# Side-chain substitutions in a nanobody against a PilZ domain-containing protein

The target is a PilZ domain-containing protein from a Nitrospirota bacterium: MDRRQHRRVPVCYLSTFSTEKKTVGNAVVLDISLGGCRVHSIALVDPGTQVDLQIALPNQPVPFAVKRALVRWARRREFGVSFMSLRPEEQESLRRLMLSARAREPIFSAGV

The starting nanobody is: EVQLVESGGGLVQAGDSLRLSCTASGRTSNIIGMAWFRQAPGKEREFVSVISLEDGRTDYADSVRGRFSISADSAKNTVYLQMNSLKPEDTAVYYCAVWRRPRGANPFTRLLSAHWGQGTQVTVSS

A model of the two together, with the target as the first chain:
């Protein structure tokens, strides 16, 4: 999937990411699409790095996990990733997330 | 389950300082990071500051860099946000958040849990 072909929804989800060297960084997902997401992070990563992401979703005890996401760009304290190898069930979960996020105001999440 | 309680908000004048606190209780083991976010009326929630409890690194949104300082007392499961030189534009509800990740042999298989506080109002008048 090419992330340029997918609608992006602004969100504010807590996330973590890890690289091949087992580095763990705290992150915040700032927008998300069927093809990727934009992330704020303390730790900087270079374009071309593969990361595993876990994204904490509202009202769900199990995070959404994406393996081998590819960092496409990085600047300042943000980086963008493409979801490169989503399995069919992961794609479907993401589609449902995207529909739910559009139906709700993404900035309303106080107390959850 | 983790509960977060923010405190320290209030009404102040431009140029004043405030210190916010957020204390985690309940299942607080393996908190790996703590952060502050804010949401002004009619705006989306935005990142303010974060601290990694694994290595002590911090970061700030550009709008608060140099004015706000985040710190943590891990013995008390508490994160602080010192807010100096406050401006009317800093008026918002401030939310605390934590990342919690159980310890294990492989960090890639350990499940993230994320928790948010209820928020504390900061109002800065001109």
């Amino acid at each position: 999937m090419d992330r340029r072909q997918h609608r992006r929804v602004p969100v504010c989800y807590l996330s973590t990411f890890s690289t091949e060297k087992k580095t763990v960084g705290n992150a915040v997902v700032l927008d998300i699409s069927l093809g990727g997401c934009r992330v704020h992070s303390i730790a900087l990563v270079d374009p071309g790095t593969q990361v595993d992401l876990q994204i904490a979703l509202p009202n769900q005890p199990v995070p959404f996990a994406v393996k081998r996401a590819l960092v496409r760009w990085a600047r300042r304290r943000e980086f963008g990733v493409s979801f490169m190898s989503l399995r069919p069930e992961e794609q479907e979960s993401l589609r449902r997330l995207m529909l739910s996020a559009r139906a709700r105001e993404p900035i309303f999440s106080a107390g959850v | 389950e983790v509960q977060l309680v923010e405190s320290g908000g209030g009404l102040v004048q431009a140029g004043d300082s405030l210190r916010l606190s957020c204390t985690a209780s309940g299942r607080t083991s393996n908190i790996i990071g703590m952060a502050w976010f804010r949401q002004a009326p009619g705006k989306e929630r935005e990142f303010v500051s974060v601290i990694s409890l694994e290595d002590g690194r911090t970061d700030y949104a550009d709008s608060v860099r140099g004015r706000f300082s985040i710190s943590a007392d891990s013995a008390k499961n508490t994160v602080y946000l010192q807010m100096n030189s406050l401006k009317p534009e800093d008026t918002a509800v401030y939310y605390c958040a934590v990342w919690r990740r159980p310890r294990g042999a492989n960090p890639f298989t350990r499940l993230l849990s994320a928790h948010w506080g209820q928020g504390t109002q900061v109002t800065v008048s001109s």

The site is mostly β-strand, including target Cys12, Leu14 to Thr16, Asn26 to Val28, His40 and Gln54, bordered by loop residues such as Ile42, Pro63, Arg76 and Arg77. The nanobody meets it with its CDR loops and one framework face. Numbering runs sequentially along each chain, without an antibody scheme.

Every structure and binding effect described here is computed, not measured. Substitutions are all in the nanobody, and each mutant is compared with the template, meaning the best design so far.

1. Ile51→Tyr/Asp59→Trp, both in CDR2: predicted affinity falls sharply. Ile51 has no consistent target contact, while Asp59 forms a salt bridge with target Arg77. The mutant has no reliable docked structure. Lost charge pairing or the bulk of either new ring could be responsible, and the starting design remains the template.

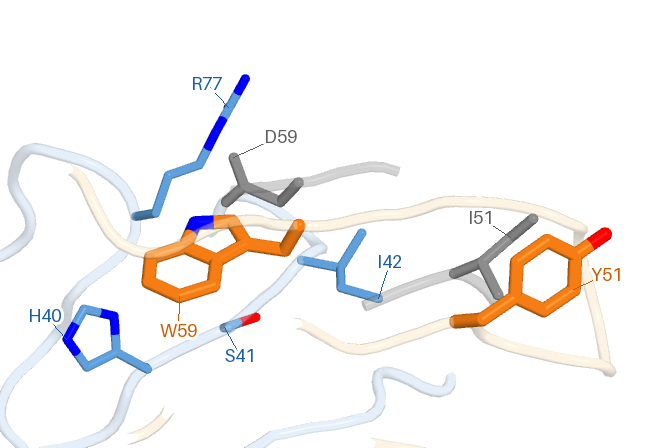
Ile51→Tyr/Asp59→Trp near target His40, Ile42 and Arg77, with old side chains gray, new ones orange and target residues blue. In every panel, a dashed line is a polar contact in that particular model; the discussion ignores those that don't recur across predictions.

2. Ile32→Tyr, in CDR1, is predicted to boost binding. Ile32 contributes a backbone hydrogen bond to target Asn26. Tyr32 instead lies against target Gly25 and Asn26, and nanobody Trp99 adds packing with target Ala27. A flat ring plausibly suits the exposed strand surface at a glycine. This mutant becomes the template.

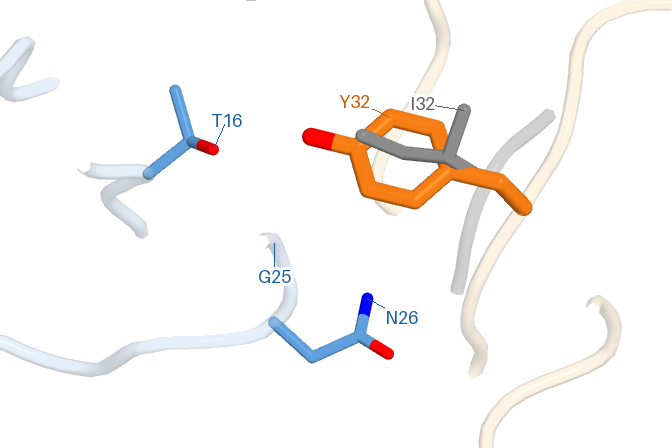
Ile32→Tyr with target Thr16, Gly25 and Asn26.

3. With Trp99→Val, in CDR3, predicted binding is much weaker. The tryptophan covers target Leu14, Asn26, Ala27 and Val28 and hydrogen-bonds to the backbone of Ser15 and Ala27. Valine has neither that reach nor a side-chain donor, which probably explains why no convincing complex emerges. Trp99 stays.

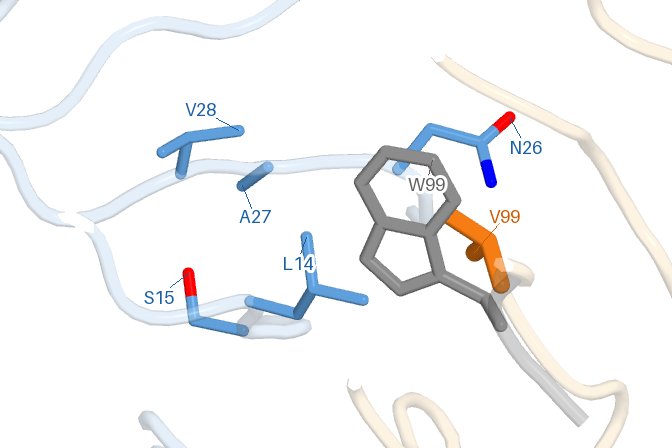
Trp99→Val laid onto the template's pose, with target Leu14, Ser15 and Asn26 to Val28.

4. Arg101→Pro/Phe108→Leu, both in CDR3: predicted affinity rises. Neither position holds a steady target contact before or after. The gains appear elsewhere: nanobody Tyr32 rests on target Thr16, Asp59 reaches target Ile42, and the Arg110 backbone hydrogen-bonds to target Thr16. A change in loop shape may be the cause, but the two substitutions cannot be separated. Both enter the template.

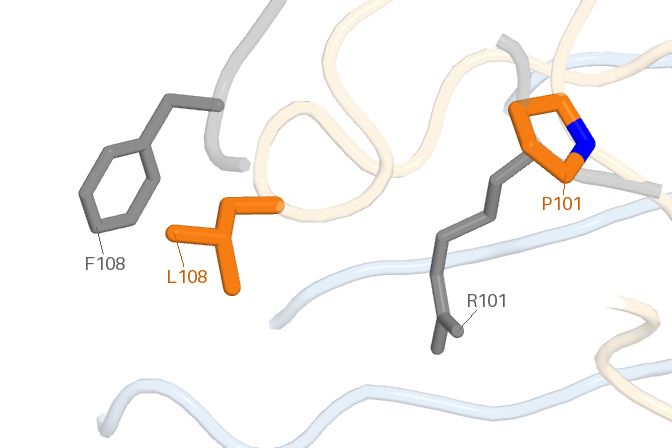
Arg101→Pro/Phe108→Leu, with the old binder laid onto the new pose and no target residue near enough to draw.

5. Tyr32→Gly is predicted to be very harmful. The ring's contact with target Thr16 disappears, and glycine only grazes Asn26. Nanobody Arg110 also leaves target Thr16, Val24 and Gly25, although it and Leu112 find contacts around target Gln54, Ile55 and Pro63. These apparently cannot replace the ring, so Tyr32 is retained.

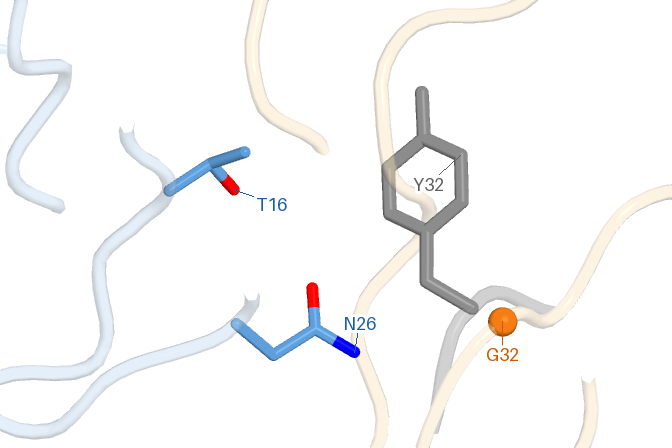
Tyr32→Gly with target Thr16 and Asn26.

6. For Ser52→Ala/Glu54→Arg, in CDR2, predicted affinity falls a long way. Serine and alanine both just brush target Ile42, while Arg54 loses the glutamate's marginal contact with target Asn26. Nanobody Arg45 and Arg110 also lose packing on target Cys12 and Gly25, respectively. The small changes at the substituted positions do not explain so large a drop, and the template stands.

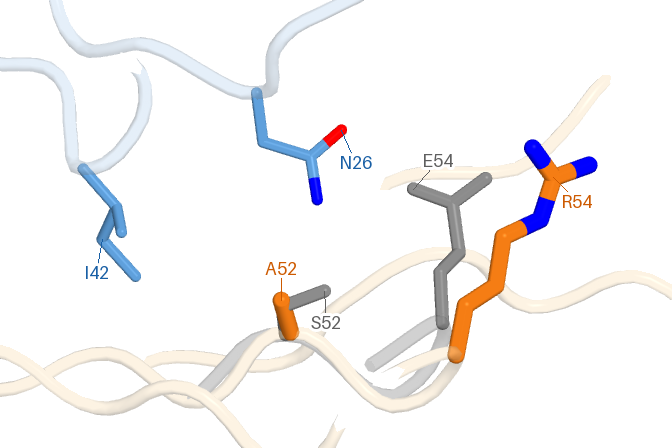
Ser52→Ala/Glu54→Arg with target Asn26 and Ile42.

7. Arg110→Phe/Leu112→Tyr, in CDR3, is predicted to diminish binding severely. Arg110 runs along target Val24 and Gly25 and hydrogen-bonds to Asn26. Leu112 nestles among target Ser15, Thr16, Gln54 and Ala56, with its backbone bonded to Gln54. The mutant cannot be placed reliably and is dropped. Phenylalanine lacks arginine's donors and tyrosine may crowd the leucine's niche; either could matter.

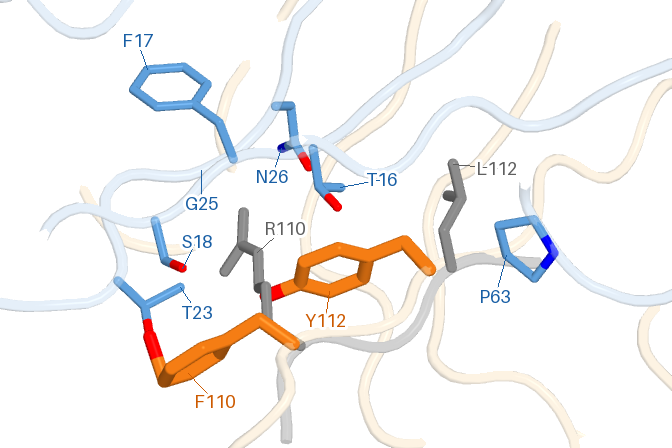
Arg110→Phe/Leu112→Tyr with target Thr16, Gly25, Asn26 and Pro63.

8. Thr109→Tyr, in CDR3, leaves predicted affinity about the same. Neither side chain engages the target consistently, which may be why the ring is tolerated. Nanobody Arg110 changes how it bonds to target Thr16 and leaves Gly25, and Tyr32 loses its Thr16 packing, with little net effect. The template keeps Thr109.

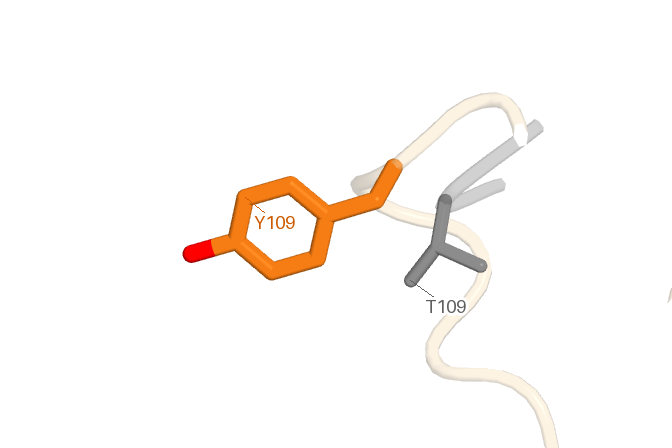
Thr109→Tyr, with no target residue close enough to show.

9. With Ala97→Phe/Ala114→Leu, at the two ends of CDR3, predicted binding is far weaker. Both alanines face target Leu14, Ala97 only lightly. The larger pair gives no dependable complex, suggesting that this hydrophobic patch has little spare room for at least one of them. Both alanines stay.

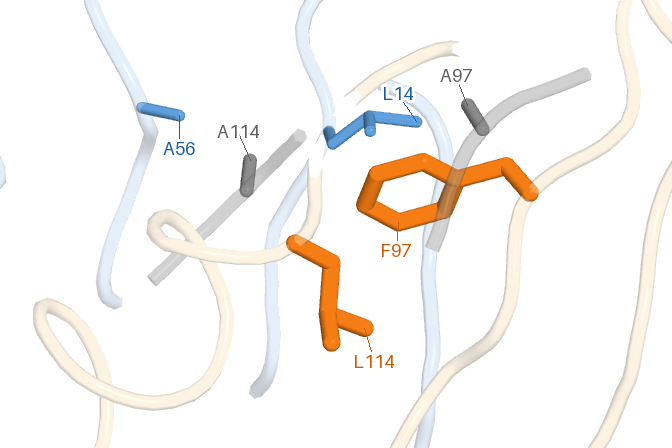
Ala97→Phe/Ala114→Leu with target Leu14 and Ala56.

10. Trp99→Thr: predicted affinity falls steeply. As with valine, no trustworthy binding mode is found. Threonine offers a hydroxyl but cannot span target Leu14, Asn26 and Val28. Since a polar and a nonpolar small residue fare alike, the size of the indole probably matters, and Trp99 is kept.

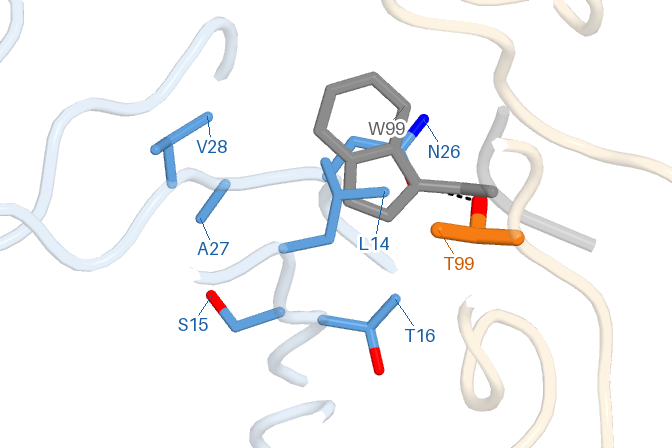
Trp99→Thr with target Leu14 to Thr16 and Asn26 to Val28.

11. Glu54→Thr is predicted to be strongly harmful. The faint contact with target Asn26 goes, the nanobody shifts, and its Tyr32 and Arg110 lose packing on target Thr16 and Gly25, respectively. This single substitution shows that position 54 matters despite touching so little. Glu54, which stays, may help through charge or loop shape, but its contacts do not settle this.

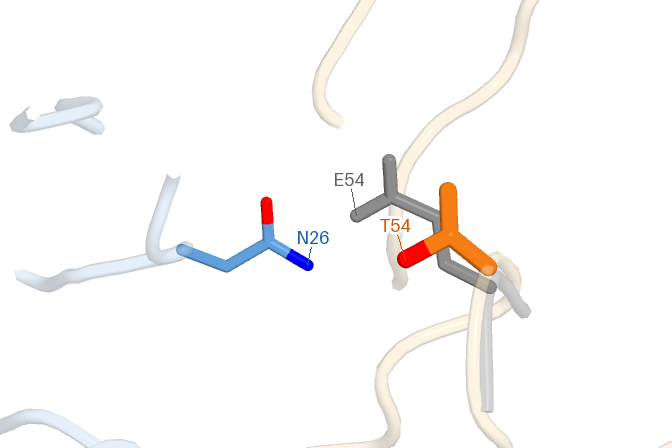
Glu54→Thr with target Asn26.

12. Arg110→Gln/Leu112→Thr is predicted to diminish binding greatly. No credible complex remains to inspect. Glutamine gives up the charge and some of the length that arginine lays along target Val24 to Asn26, and threonine offers less nonpolar surface to target Ala56 and its neighbours. The blame cannot be divided, and neither is adopted.

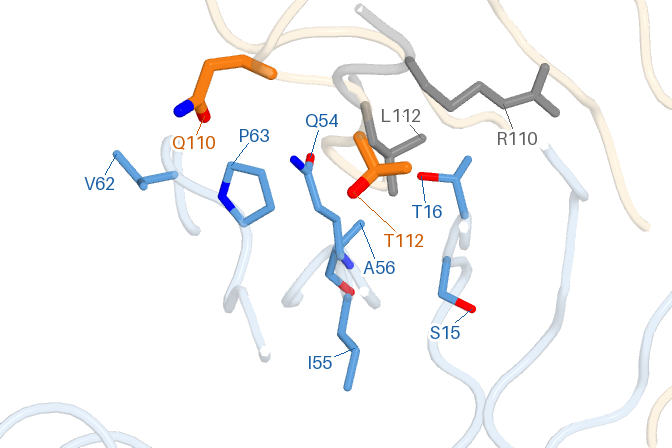
Arg110→Gln/Leu112→Thr with target Ser15, Thr16, Gln54, Ala56 and Pro63.

13. For Tyr32→Phe/Gly33→Ser, in CDR1, predicted binding is much weaker. Phe32 still rests on target Thr16, and Ser33 packs against and hydrogen-bonds to target Asn26, which glycine hardly reaches. However, the binder moves, and its Arg110 loses both target Gly25 and its own bond to Asn26. The new hydrogen bond may simply displace an existing one. The template is unchanged.

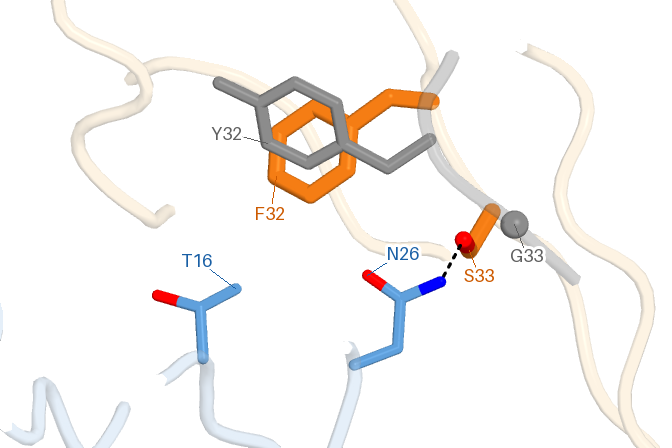
Tyr32→Phe/Gly33→Ser with target Thr16 and Asn26.

14. Tyr32→Ile/Ser52→Asn: predicted affinity falls heavily. The ring on target Thr16 is removed, a larger polar group replaces the serine beside target Ile42, and the docking becomes uncertain. Isoleucine has already done worse than tyrosine at 32, but the starting design docks with it, so Asn52 may contribute too. Neither carries forward.

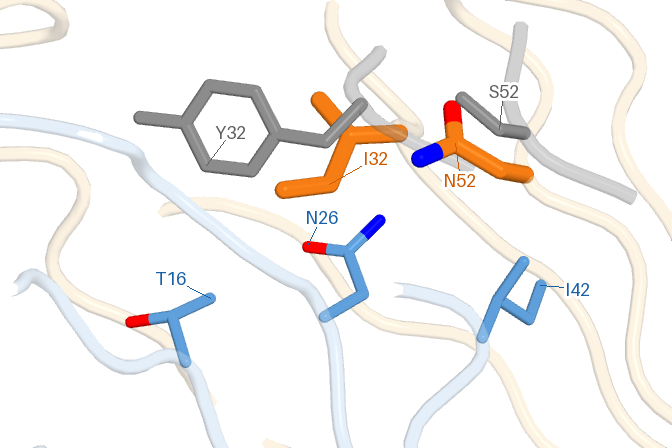
Tyr32→Ile/Ser52→Asn with target Thr16, Asn26 and Ile42.

15. Asp59→Gly is predicted to be harmful. In the template, Asp59 hydrogen-bonds to target His40, packs against His40, Ile42 and Arg77, and pairs with the Arg77 charge. Glycine keeps only glancing contact with His40 and Ile42. Backbone bonds gained by nanobody Tyr32 and Arg110 seem not to make up for the missing side chain, so Asp59 remains.

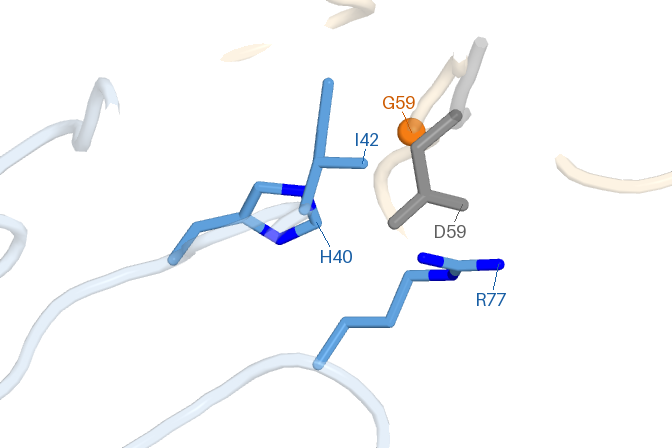
Asp59→Gly with target His40, Ile42 and Arg77.

16. With Arg110→Asp, predicted affinity falls markedly. The short, acidic replacement keeps none of arginine's contacts with target Thr16 and Val24 to Asn26. Nanobody Trp99 gains a bond to target Asn26 but loses its Ala27 bond and Val28 packing. Position 110 therefore matters on its own, perhaps for length, charge or both, and arginine stays.

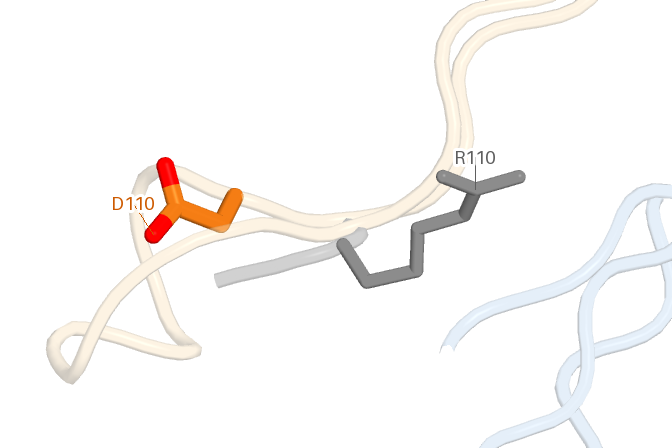
Arg110→Asp, with the old binder laid onto the new pose and no target residue within drawing range.

17. Tyr32→Phe makes predicted binding weaker. The ring moves from target Thr16 to Asn26, nanobody Asp59 leaves target Ile42, and Arg110 loses its hold on target Thr16 and Gly25. Only a hydroxyl is removed, so that group probably helps seat the ring. The milder loss than in mutant 13 suggests that Ser33 adds harm there. Tyr32 is kept.

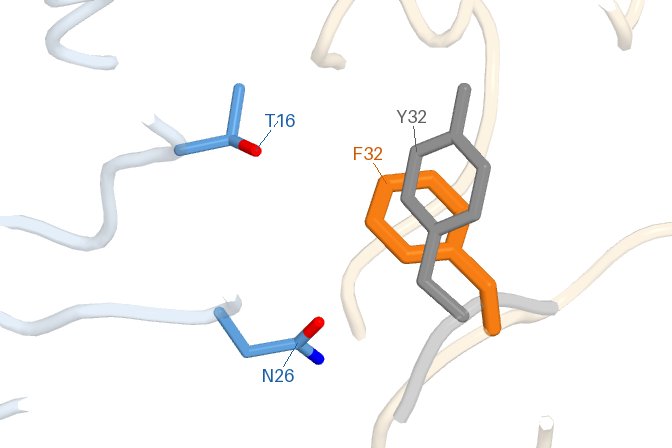
Tyr32→Phe with target Thr16 and Asn26.

18. Asp59→Ser/Pro101→Ser is predicted to boost binding. Ser59 keeps the hydrogen bond to target His40 and the packing on His40 and Ile42, without the Arg77 salt bridge. Position 101 still has no steady contact. The nanobody's Arg110 backbone switches from target Thr16 to Gln54, while its Tyr32 loses Thr16 packing and its Trp99 loses the Ala27 bond. Set beside Gly59, this suggests that the His40 and Ile42 contacts matter more than the charge, though neither serine can be credited alone. Both join the template.

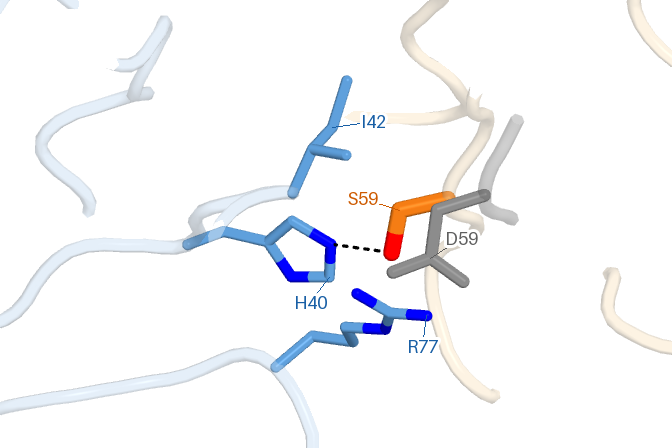
Asp59→Ser with target His40, Ile42 and Arg77.

Mutant 18 is the best design overall: EVQLVESGGGLVQAGDSLRLSCTASGRTSNIYGMAWFRQAPGKEREFVSVISLEDGRTSYADSVRGRFSISADSAKNTVYLQMNSLKPEDTAVYYCAVWRSPRGANPLTRLLSAHWGQGTQVTVSS

It carries Ile32→Tyr/Asp59→Ser/Arg101→Ser/Phe108→Leu. Its predicted binding is much stronger than the starting design's, and its interface is modelled with confidence. Here Tyr32 hydrogen-bonds to target Thr16 and lies on Asn26, while Leu108 reaches target Lys22.

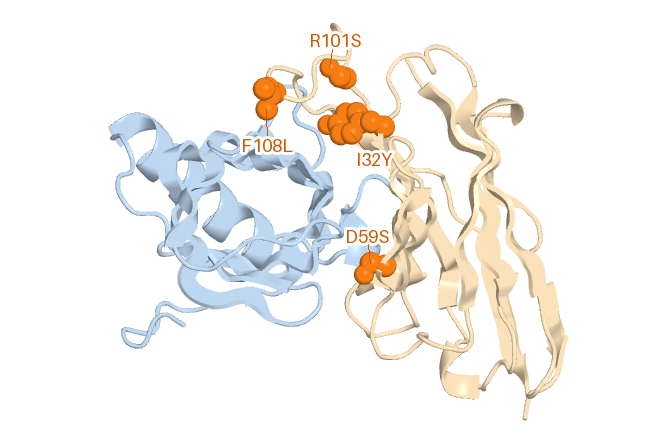
The final complex, with the target pale blue, the nanobody pale orange and side chains that differ from the start as orange spheres.

For this target, the predictions favor a large aromatic, Trp99, over target Leu14, Asn26 and Val28, and tyrosine with its hydroxyl at nanobody position 32. They favor keeping Arg110 and Leu112 in CDR3, although Leu112 is never changed alone, and a small hydrogen-bonding residue at 59 facing target His40 and Ile42. Nanobody Phe37, Phe47 and Trp116 supply further packing around target Leu14 and Val28, and Asp62 pairs with target Arg76, but these positions are untested.

The predictions argue against small residues at nanobody position 99, glycine at 32 or 59, aspartate at 110, and enlarging Ala97 and Ala114 together. They also favor leaving Glu54, and probably Gly33, alone, however little these touch the target. The room for variation appears to lie at CDR3 positions 101, 108 and 109.